Scientist: The target is a DUF1484 domain-containing protein from Cupriavidus, possibly a single domain of it: MQSNTPAPQEPTLSQKAQLAENLAKVDRAQARPHAKAAPPPPSKAVTLEEQILEATNDILRVSAGLQSFLTLLDLQSDTIPQGIGLHALLLPLKQQLDESADRLQALV

The starting design is a 72-residue minibinder: SSLVDEVFDANVRLHGDEEARRQRRHFESLLRGASSPRQRRIVETTGRLIIAVANGDADGVNRHLARMRALA

Co-folded model of the target and the binder:
């Protein structure tokens, strides 16, 4: 059994500045090719179990970022306009991701 | 196609048709209710985050989250 649990990841100020520039170009990035392009895996060093664990870690990293933002919305609900509505959009997404990670972890 | 359509398609892949229809109405309501350009950008970035999740783009999700925090 592998115990790769990623720590929650929050962007630095430098990463926030870079992301703000990238968000102006987000429509282009929406059609991004698979970040883990699978058809020729590099040198056959990556097993199916390793691919599953990598995907699980990516999902958990995203879920931790979402949880951090959901917590921000809860803590500042009076100061962030439509914060309750944004929370309602994002909570089912976070729940789905956690369920997906659980299913993947069960395979290893 | 429009951002609303793209978010709908993403939600179909993530949650299925019934939930995607509810989320589409909710997302449209948030866009119409946005009282400032800043709030509209927050809502639009939320939509792009949903799309990035549906595409498996973890780095993109993190970029969109950072953008939303900066706008909030």
């Amino acid at each position: 059994m592998q115990s790769n649990t990623p720590a929650p990841q929050e962007p630095t100020l430098s990463q926030k500045a870079q992301l703000a520039e990238n968000l102006a170009k987000v429509d282009r990035a929406q059609a991004r090719p698979h970040a883990k392009a699978a058809p020729p895996p590099p040198s056959k060093a990556v097993t199916l179990e390793e691919q599953i664990l990598e995907a699980t870690n990516d999902i958990l990293r995203v879920s931790a970022g979402l949880q951090s933002f959901l917590t921000l919305l809860d803590l500042q609900s009076d100061t962030i306009p439509q914060g309750i509505g944004l929370h309602a959009l994002l909570l089912p997404l976070k729940q789905q991701l956690d369920e997906s990670a659980d299913r993947l972890q069960a395979l290893v | 196609s429009s951002l609303v359509d793209e978010v709908f398609d993403a939600n179909v892949r993530l949650h299925g048709d019934e939930e995607a229809r509810r989320q589409r109405r909710h997302f449209e309501s948030l866009l119409r209710g946005a009282s400032s350009p800043r709030q509209r950008r927050i809502v639009e970035t939320t939509g792009r985050l949903i799309i990035a999740v549906a595409n498996g783009d973890a780095d993109g999700v993190n970029r969109h989250l950072a953008r939303m925090r900066a706008l909030a």

What does the site look like?

Colleague: It is mostly helical and hydrophobic. Binder helices 2 and 3 cover target Leu86, Leu89 and Leu90, helices 1 and 3 reach target Leu93, and helix 4 lies against target Val62, Gly65, Leu66 and Phe69. A target loop carrying Ile80, Pro81 and Gln82 borders the patch. Every structure and binding outcome here is computed, with none measured.

Scientist: What does Ile50→Leu + Arg63→Phe do to binding?

Colleague: It greatly impairs predicted binding. Binder Ile50, on helix 3, only grazes target Leu93, and binder Arg63, on helix 4, has no consistent partner. The variant has no reliable placement on the target, so the contacts cannot show which edit is responsible.

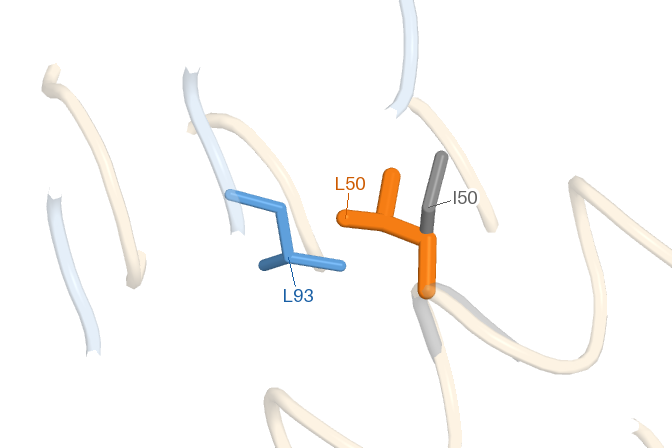
Ile50→Leu is overlaid on the earlier pose near target Leu93, with the old side chain gray, the new one orange and target residues blue. Throughout, dashed lines are the polar contacts of just the one model drawn; the description keeps to bonds found in a majority of the models.

Scientist: Does Arg67→Trp weaken binding?

Colleague: Yes, it is predicted to. Neither side chain at this helix 4 position keeps in touch with the target, but the binder shifts, and its Leu14 loses a backbone hydrogen bond to target Gln96. The cost appears to be indirect.

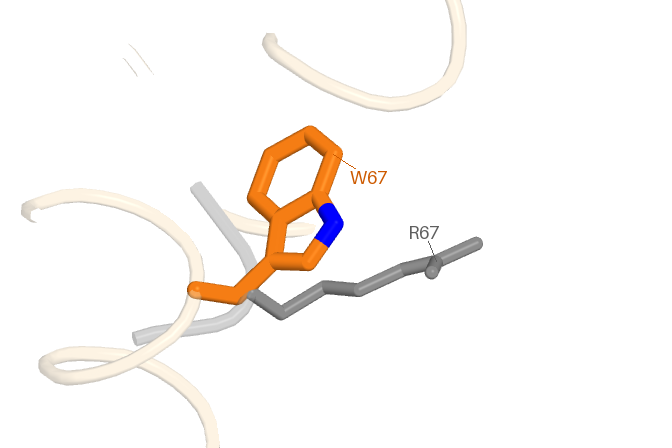
Arg67→Trp is shown with no target residue close enough to draw.

Scientist: Does the binder do better with Arg48→Met + Val61→Trp?

Colleague: No, its computed binding is far worse, and no dependable pose emerges. Binder Arg48, on helix 3, has no regular contact, whereas Val61, on helix 4, rests against target Val62. Tryptophan may be too bulky for that spot, though the pair leaves the cause open.

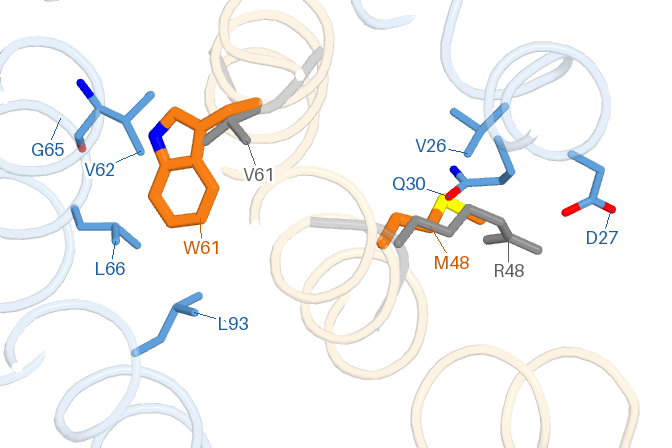
Arg48→Met + Val61→Trp is overlaid on the earlier pose, with target residues including Val62, Gly65, Leu66 and Leu93.

Scientist: Would you judge the binder better or worse with Ile51→Tyr + His64→Tyr?

Colleague: Worse, by prediction. Neither binder Ile51 on helix 3 nor His64 on helix 4 steadily engages the target, and the variant's placement is uncertain. The larger rings might disturb packing between the binder's own helices, but the contacts offer no explanation.

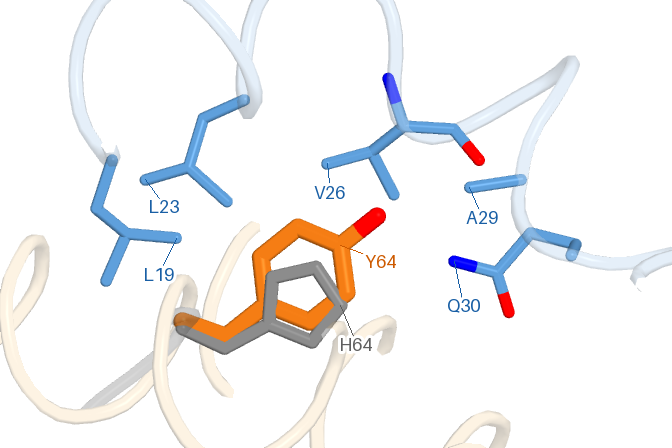
His64→Tyr is overlaid on the earlier pose near target Leu19, Leu23, Val26, Ala29 and Gln30.

Scientist: Does Arg63→Val undermine what the starting design already does well?

Colleague: Yes, it undermines modelled binding. The pose moves, although binder position 63 has no lasting target contact either way. Valine's branched side chain suits helices poorly, which could matter in helix 4. The starting design remains the current lead.

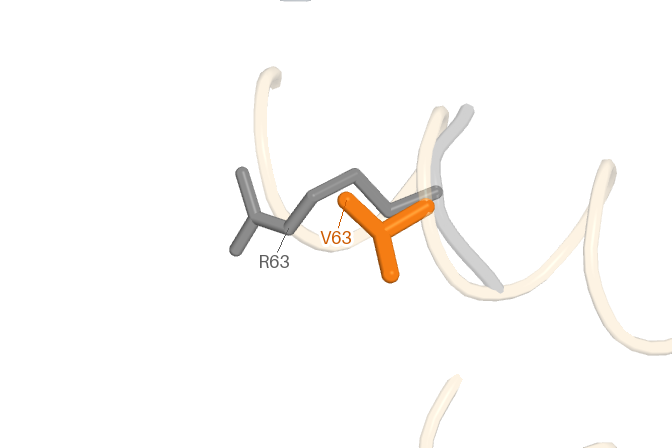
Arg63→Val is shown without target residues, as none lies nearby.

Scientist: Could Arg69→Phe give the binder a tighter hold?

Colleague: Yes, a tighter hold is predicted. Binder Arg69, on helix 4, hydrogen-bonds to target Ser68 and the Gly65 backbone while leaning on target Phe69. The new ring gives up those bonds and nestles against target Ser68, Phe69 and Leu72. As the pose adjusts, binder Leu14 loses its bond to target Gln96, and binder Leu49 leaves target Leu66. Covering a largely nonpolar patch with an aromatic ring probably outweighs those losses. This variant becomes the current lead.

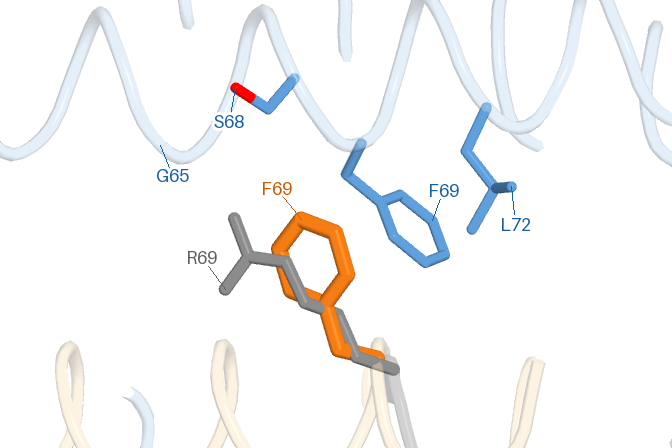
Arg69→Phe is shown with target Gly65, Ser68, Phe69 and Leu72.

Scientist: Explain what His15→Lys + Gly33→Ser does to that lead.

Colleague: It sharply impairs computed binding. Binder Lys15, on helix 1, meets target Pro92 and Gln96 as histidine does. On helix 2, Ser33 hydrogen-bonds to target Gln82, which glycine only brushes. In the shifted pose, binder Leu14 regains its bond to target Gln96, but binder Gln23 loses target Leu89. These changes hardly explain so large a drop, and added hydrogen bonds evidently guarantee nothing.

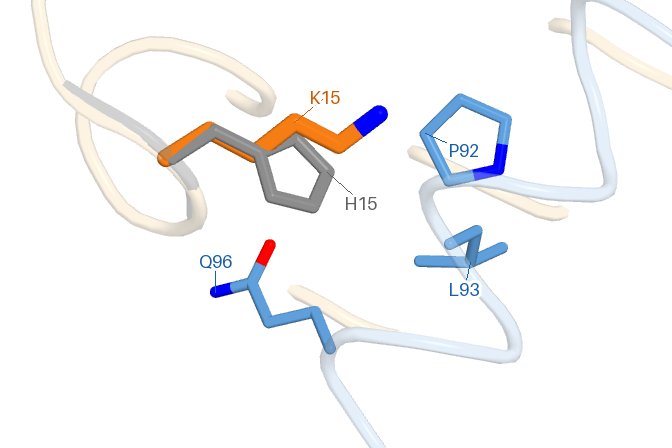
His15→Lys is shown beside target Pro92, Leu93 and Gln96.

Scientist: Does Leu65→Ile weaken binding?

Colleague: Yes, weaker binding is expected. Binder Leu65, on helix 4, lies over target Gly65; isoleucine keeps that contact and adds target Leu66 as the pose moves. Its branch near the backbone may fit less comfortably where a target glycine lets the helices approach closely.

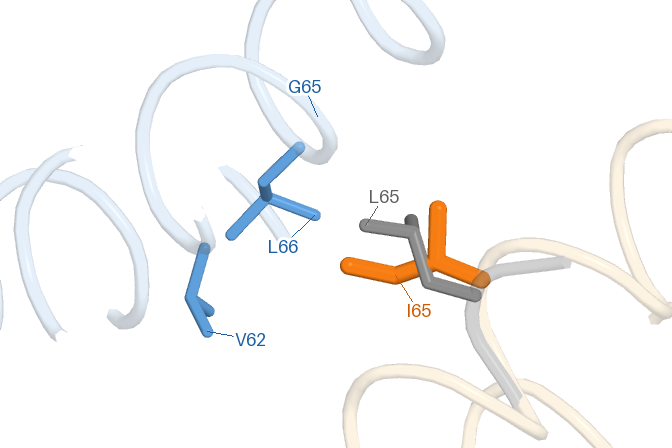
Leu65→Ile is shown with target Val62, Gly65 and Leu66.

Scientist: Does the binder bind better with Asp17→Pro?

Colleague: No, predicted binding is about the same. The pose shifts, but neither residue at this helix 2 position has a steady target partner. Proline is often tolerated near the beginning of a helix, which may apply here. The current lead keeps Asp17.

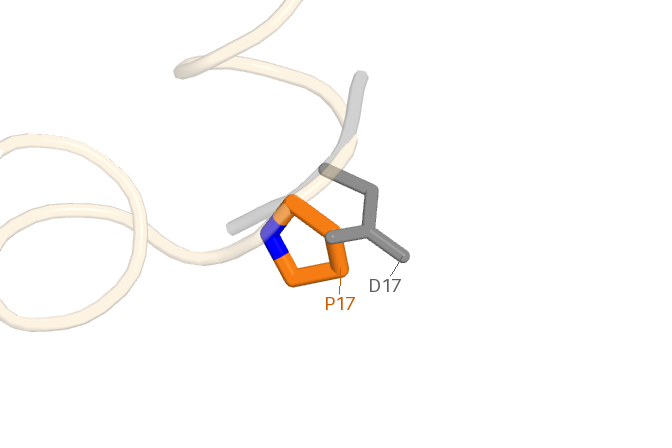
Asp17→Pro is shown with no target residue within drawing range.

Scientist: Does Leu30→His + Ala58→Leu make a better or a worse binder?

Colleague: A worse one, as modelled. Binder Leu30, on helix 2, touches target Gln82, Gly85, Leu86 and Leu89, and its backbone hydrogen-bonds to that glutamine. Histidine retains only target Gly85. The binder shifts, and its His26 loses target Gly85 and Ala88. On helix 4, binder Leu58 gains target Ile59 and binder Leu65 gains target Phe69. Poorer helix 2 packing is a plausible cause, but the edits are not separated.

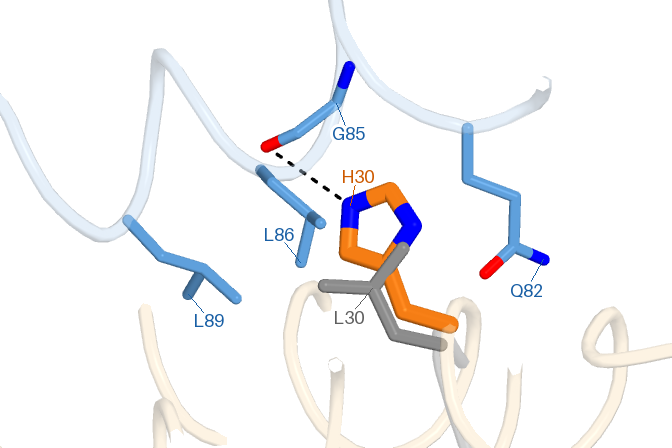
Leu30→His is shown among target Gln82, Gly85, Leu86 and Leu89.

Scientist: Does Asp59→His undermine the current lead?

Colleague: No, it keeps pace in the predictions. Binder Asp59, on helix 4, has no stable contact, while histidine reaches target His34 in a shifted pose. That contact outside the main patch seems to add little, and the edit is not carried forward.

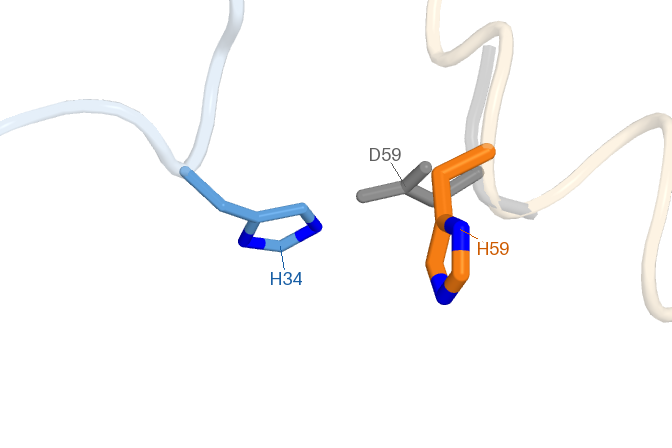
Asp59→His is shown beside target His34.

Scientist: Could Met68→Trp + Ala72→Thr tighten the hold?

Colleague: No, the predicted hold is much looser. Binder Met68, on helix 4, bridges target Phe69 and Leu90, and the binder's terminal Ala72 also touches target Phe69. The variant has no trustworthy pose. Larger side chains may crowd that target ring, though neither edit can be blamed alone.

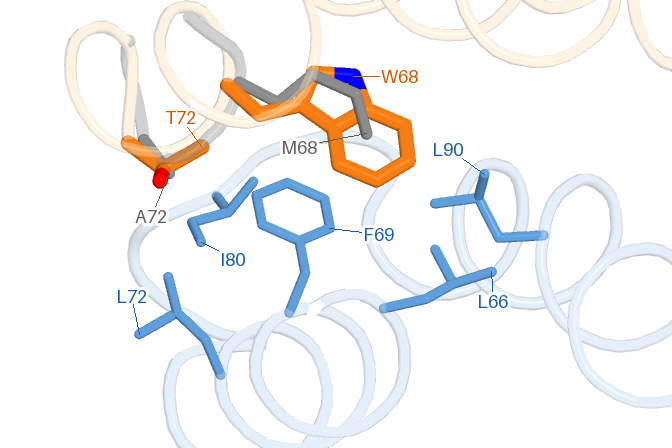
Met68→Trp + Ala72→Thr is overlaid on the earlier pose with target Leu66, Phe69, Leu72, Ile80 and Leu90.

Scientist: What does His26→Met do to binding?

Colleague: It enhances modelled binding. Binder His26, on helix 2, hydrogen-bonds to the target Gly85 backbone and contacts target Gly85, Ala88 and Leu89. Methionine keeps just the Ala88 and Leu89 contacts, and the pose moves. A flexible nonpolar chain may suit that surface in this particular design, though the contacts alone do not establish why. Met26 joins Phe69 in the current lead.

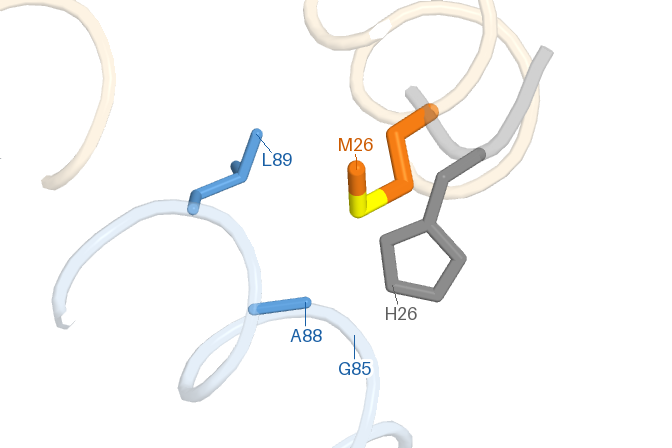
His26→Met is shown with target Gly85, Ala88 and Leu89.

Scientist: Does Asp17→Pro + Ile42→Leu weaken binding?

Colleague: No, it strengthens predicted binding. Binder position 17 still has no regular partner, and Leu42, on helix 3, meets target Leu86 as isoleucine does, while binder Met68 loses target Leu90. Since Asp17→Pro alone is neutral in the previous lead, a better fit by leucine is the likelier explanation, although that comparison lacks Met26. Both edits enter the current lead.

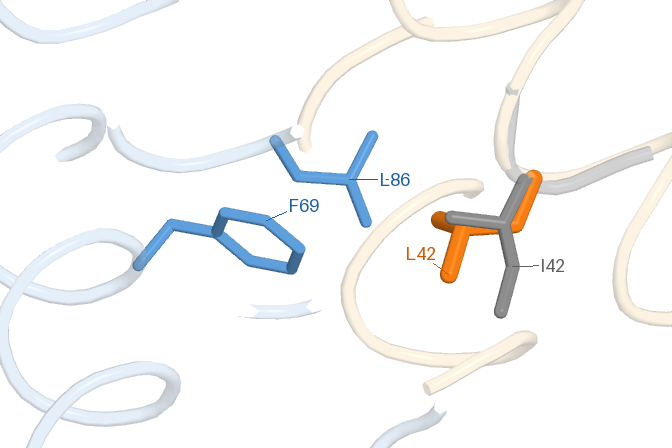
Ile42→Leu is shown near target Phe69 and Leu86.

Scientist: Is binding better with Gln23→Val + Leu30→His?

Colleague: No, it is computed to be worse. On helix 2, binder Val23 preserves glutamine's contact with target Leu89. Binder His30 keeps target Gln82, including the backbone bond, and Gly85, but loses target Leu86 and Leu89. Binder Gly33 gains a backbone bond to target Gln82, and binder Leu14 leaves target Leu93. In both His30 variants this position loses the same leucines, suggesting that it needs a hydrophobic side chain, though neither isolates the edit.

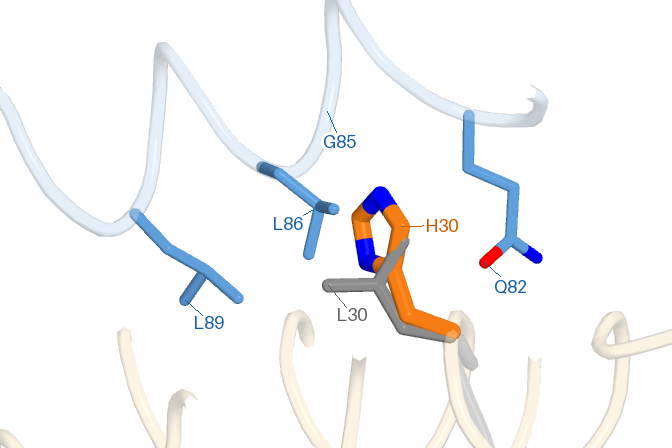
Leu30→His is shown against target Gln82, Gly85, Leu86 and Leu89.

Scientist: Would you rate the binder better or worse with Met26→His?

Colleague: Neither; predicted binding stays comparable. Binder His26 recovers its contact and hydrogen bond with target Gly85, keeps target Leu89 and gives up target Ala88. Methionine's earlier advantage therefore seems to depend on the surrounding design. The current lead retains Met26.

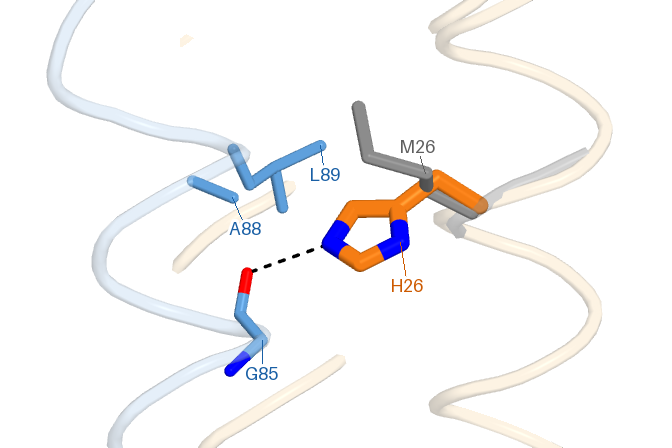
Met26→His is shown beside target Gly85, Ala88 and Leu89.

Scientist: Does Thr46→Ala + Val61→Ala undermine what the current lead does well?

Colleague: No, it builds on it, with stronger binding predicted. On helix 3, binder Thr46 touches target Leu86 and Leu90, and alanine keeps only Leu90. On helix 4, binder Ala61 still meets target Val62. Binder Leu49 picks up target Leu93 as binder Leu14 loses it, and binder Ala58 gains target Asp58. Small, helix-favoring side chains may let both helices settle more snugly, but the credit belongs to the pair. Both edits are kept.

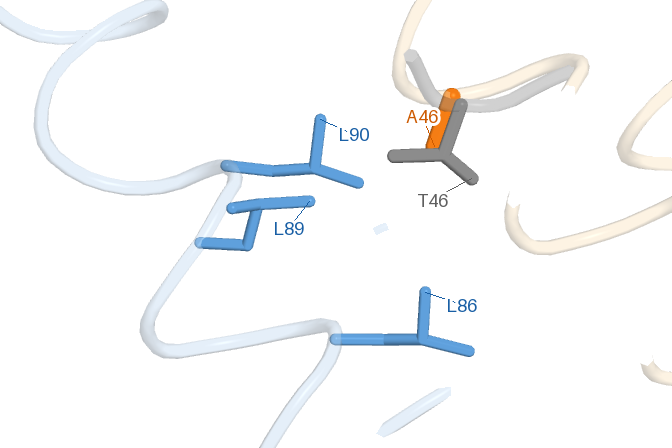
Thr46→Ala is shown with target Leu86, Leu89 and Leu90.

Scientist: Which design comes out best overall?

Colleague: The one carrying Asp17→Pro + His26→Met + Ile42→Leu + Thr46→Ala + Val61→Ala + Arg69→Phe. It is predicted to bind far better than the start, with a confidently modelled interface. Its sequence is: SSLVDEVFDANVRLHGPEEARRQRRMFESLLRGASSPRQRRLVETAGRLIIAVANGDADGANRHLARMFALA

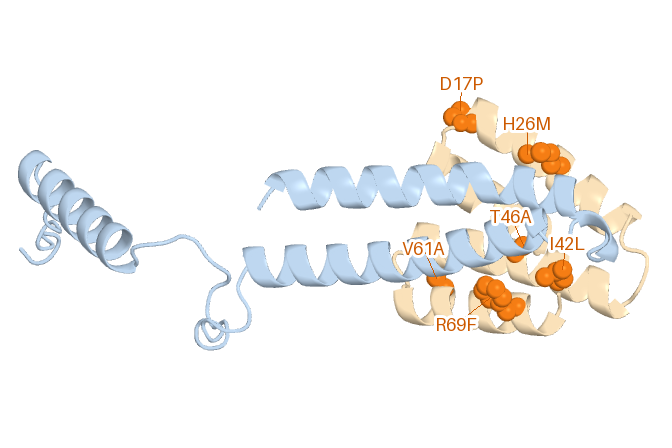
The whole final complex shows the target in pale blue, the binder in pale orange and the side chains that differ from the start as orange spheres.

Scientist: What does this target want from a binder?

Colleague: The predictions favor well-fitted nonpolar coverage. Binder Phe27, Leu30, Leu42 and Ile50 cover target Leu86 and Leu89, while binder Leu49 and Val53 extend across target Leu93 and Leu97. Either methionine or histidine can serve at binder position 26. On helix 4, they prefer leucine to isoleucine at 65, and phenylalanine to arginine at 69, facing target Phe69 and Leu72. Alanines at binder positions 46 and 61 are favored together. At the rim, binder Gln39 and the Leu30 backbone supply hydrogen bonds to the target loop.

They disfavor tryptophan at binder position 67 and valine at 63, even without direct contact. Paired edits also argue, less directly, against histidine at 30, tryptophan at 61 or 68, and the combinations Lys15 with Ser33, Leu50 with Phe63, and Tyr51 with Tyr64. Predicted binding seems to depend more on side-chain fit than on extra bulk or extra hydrogen bonds.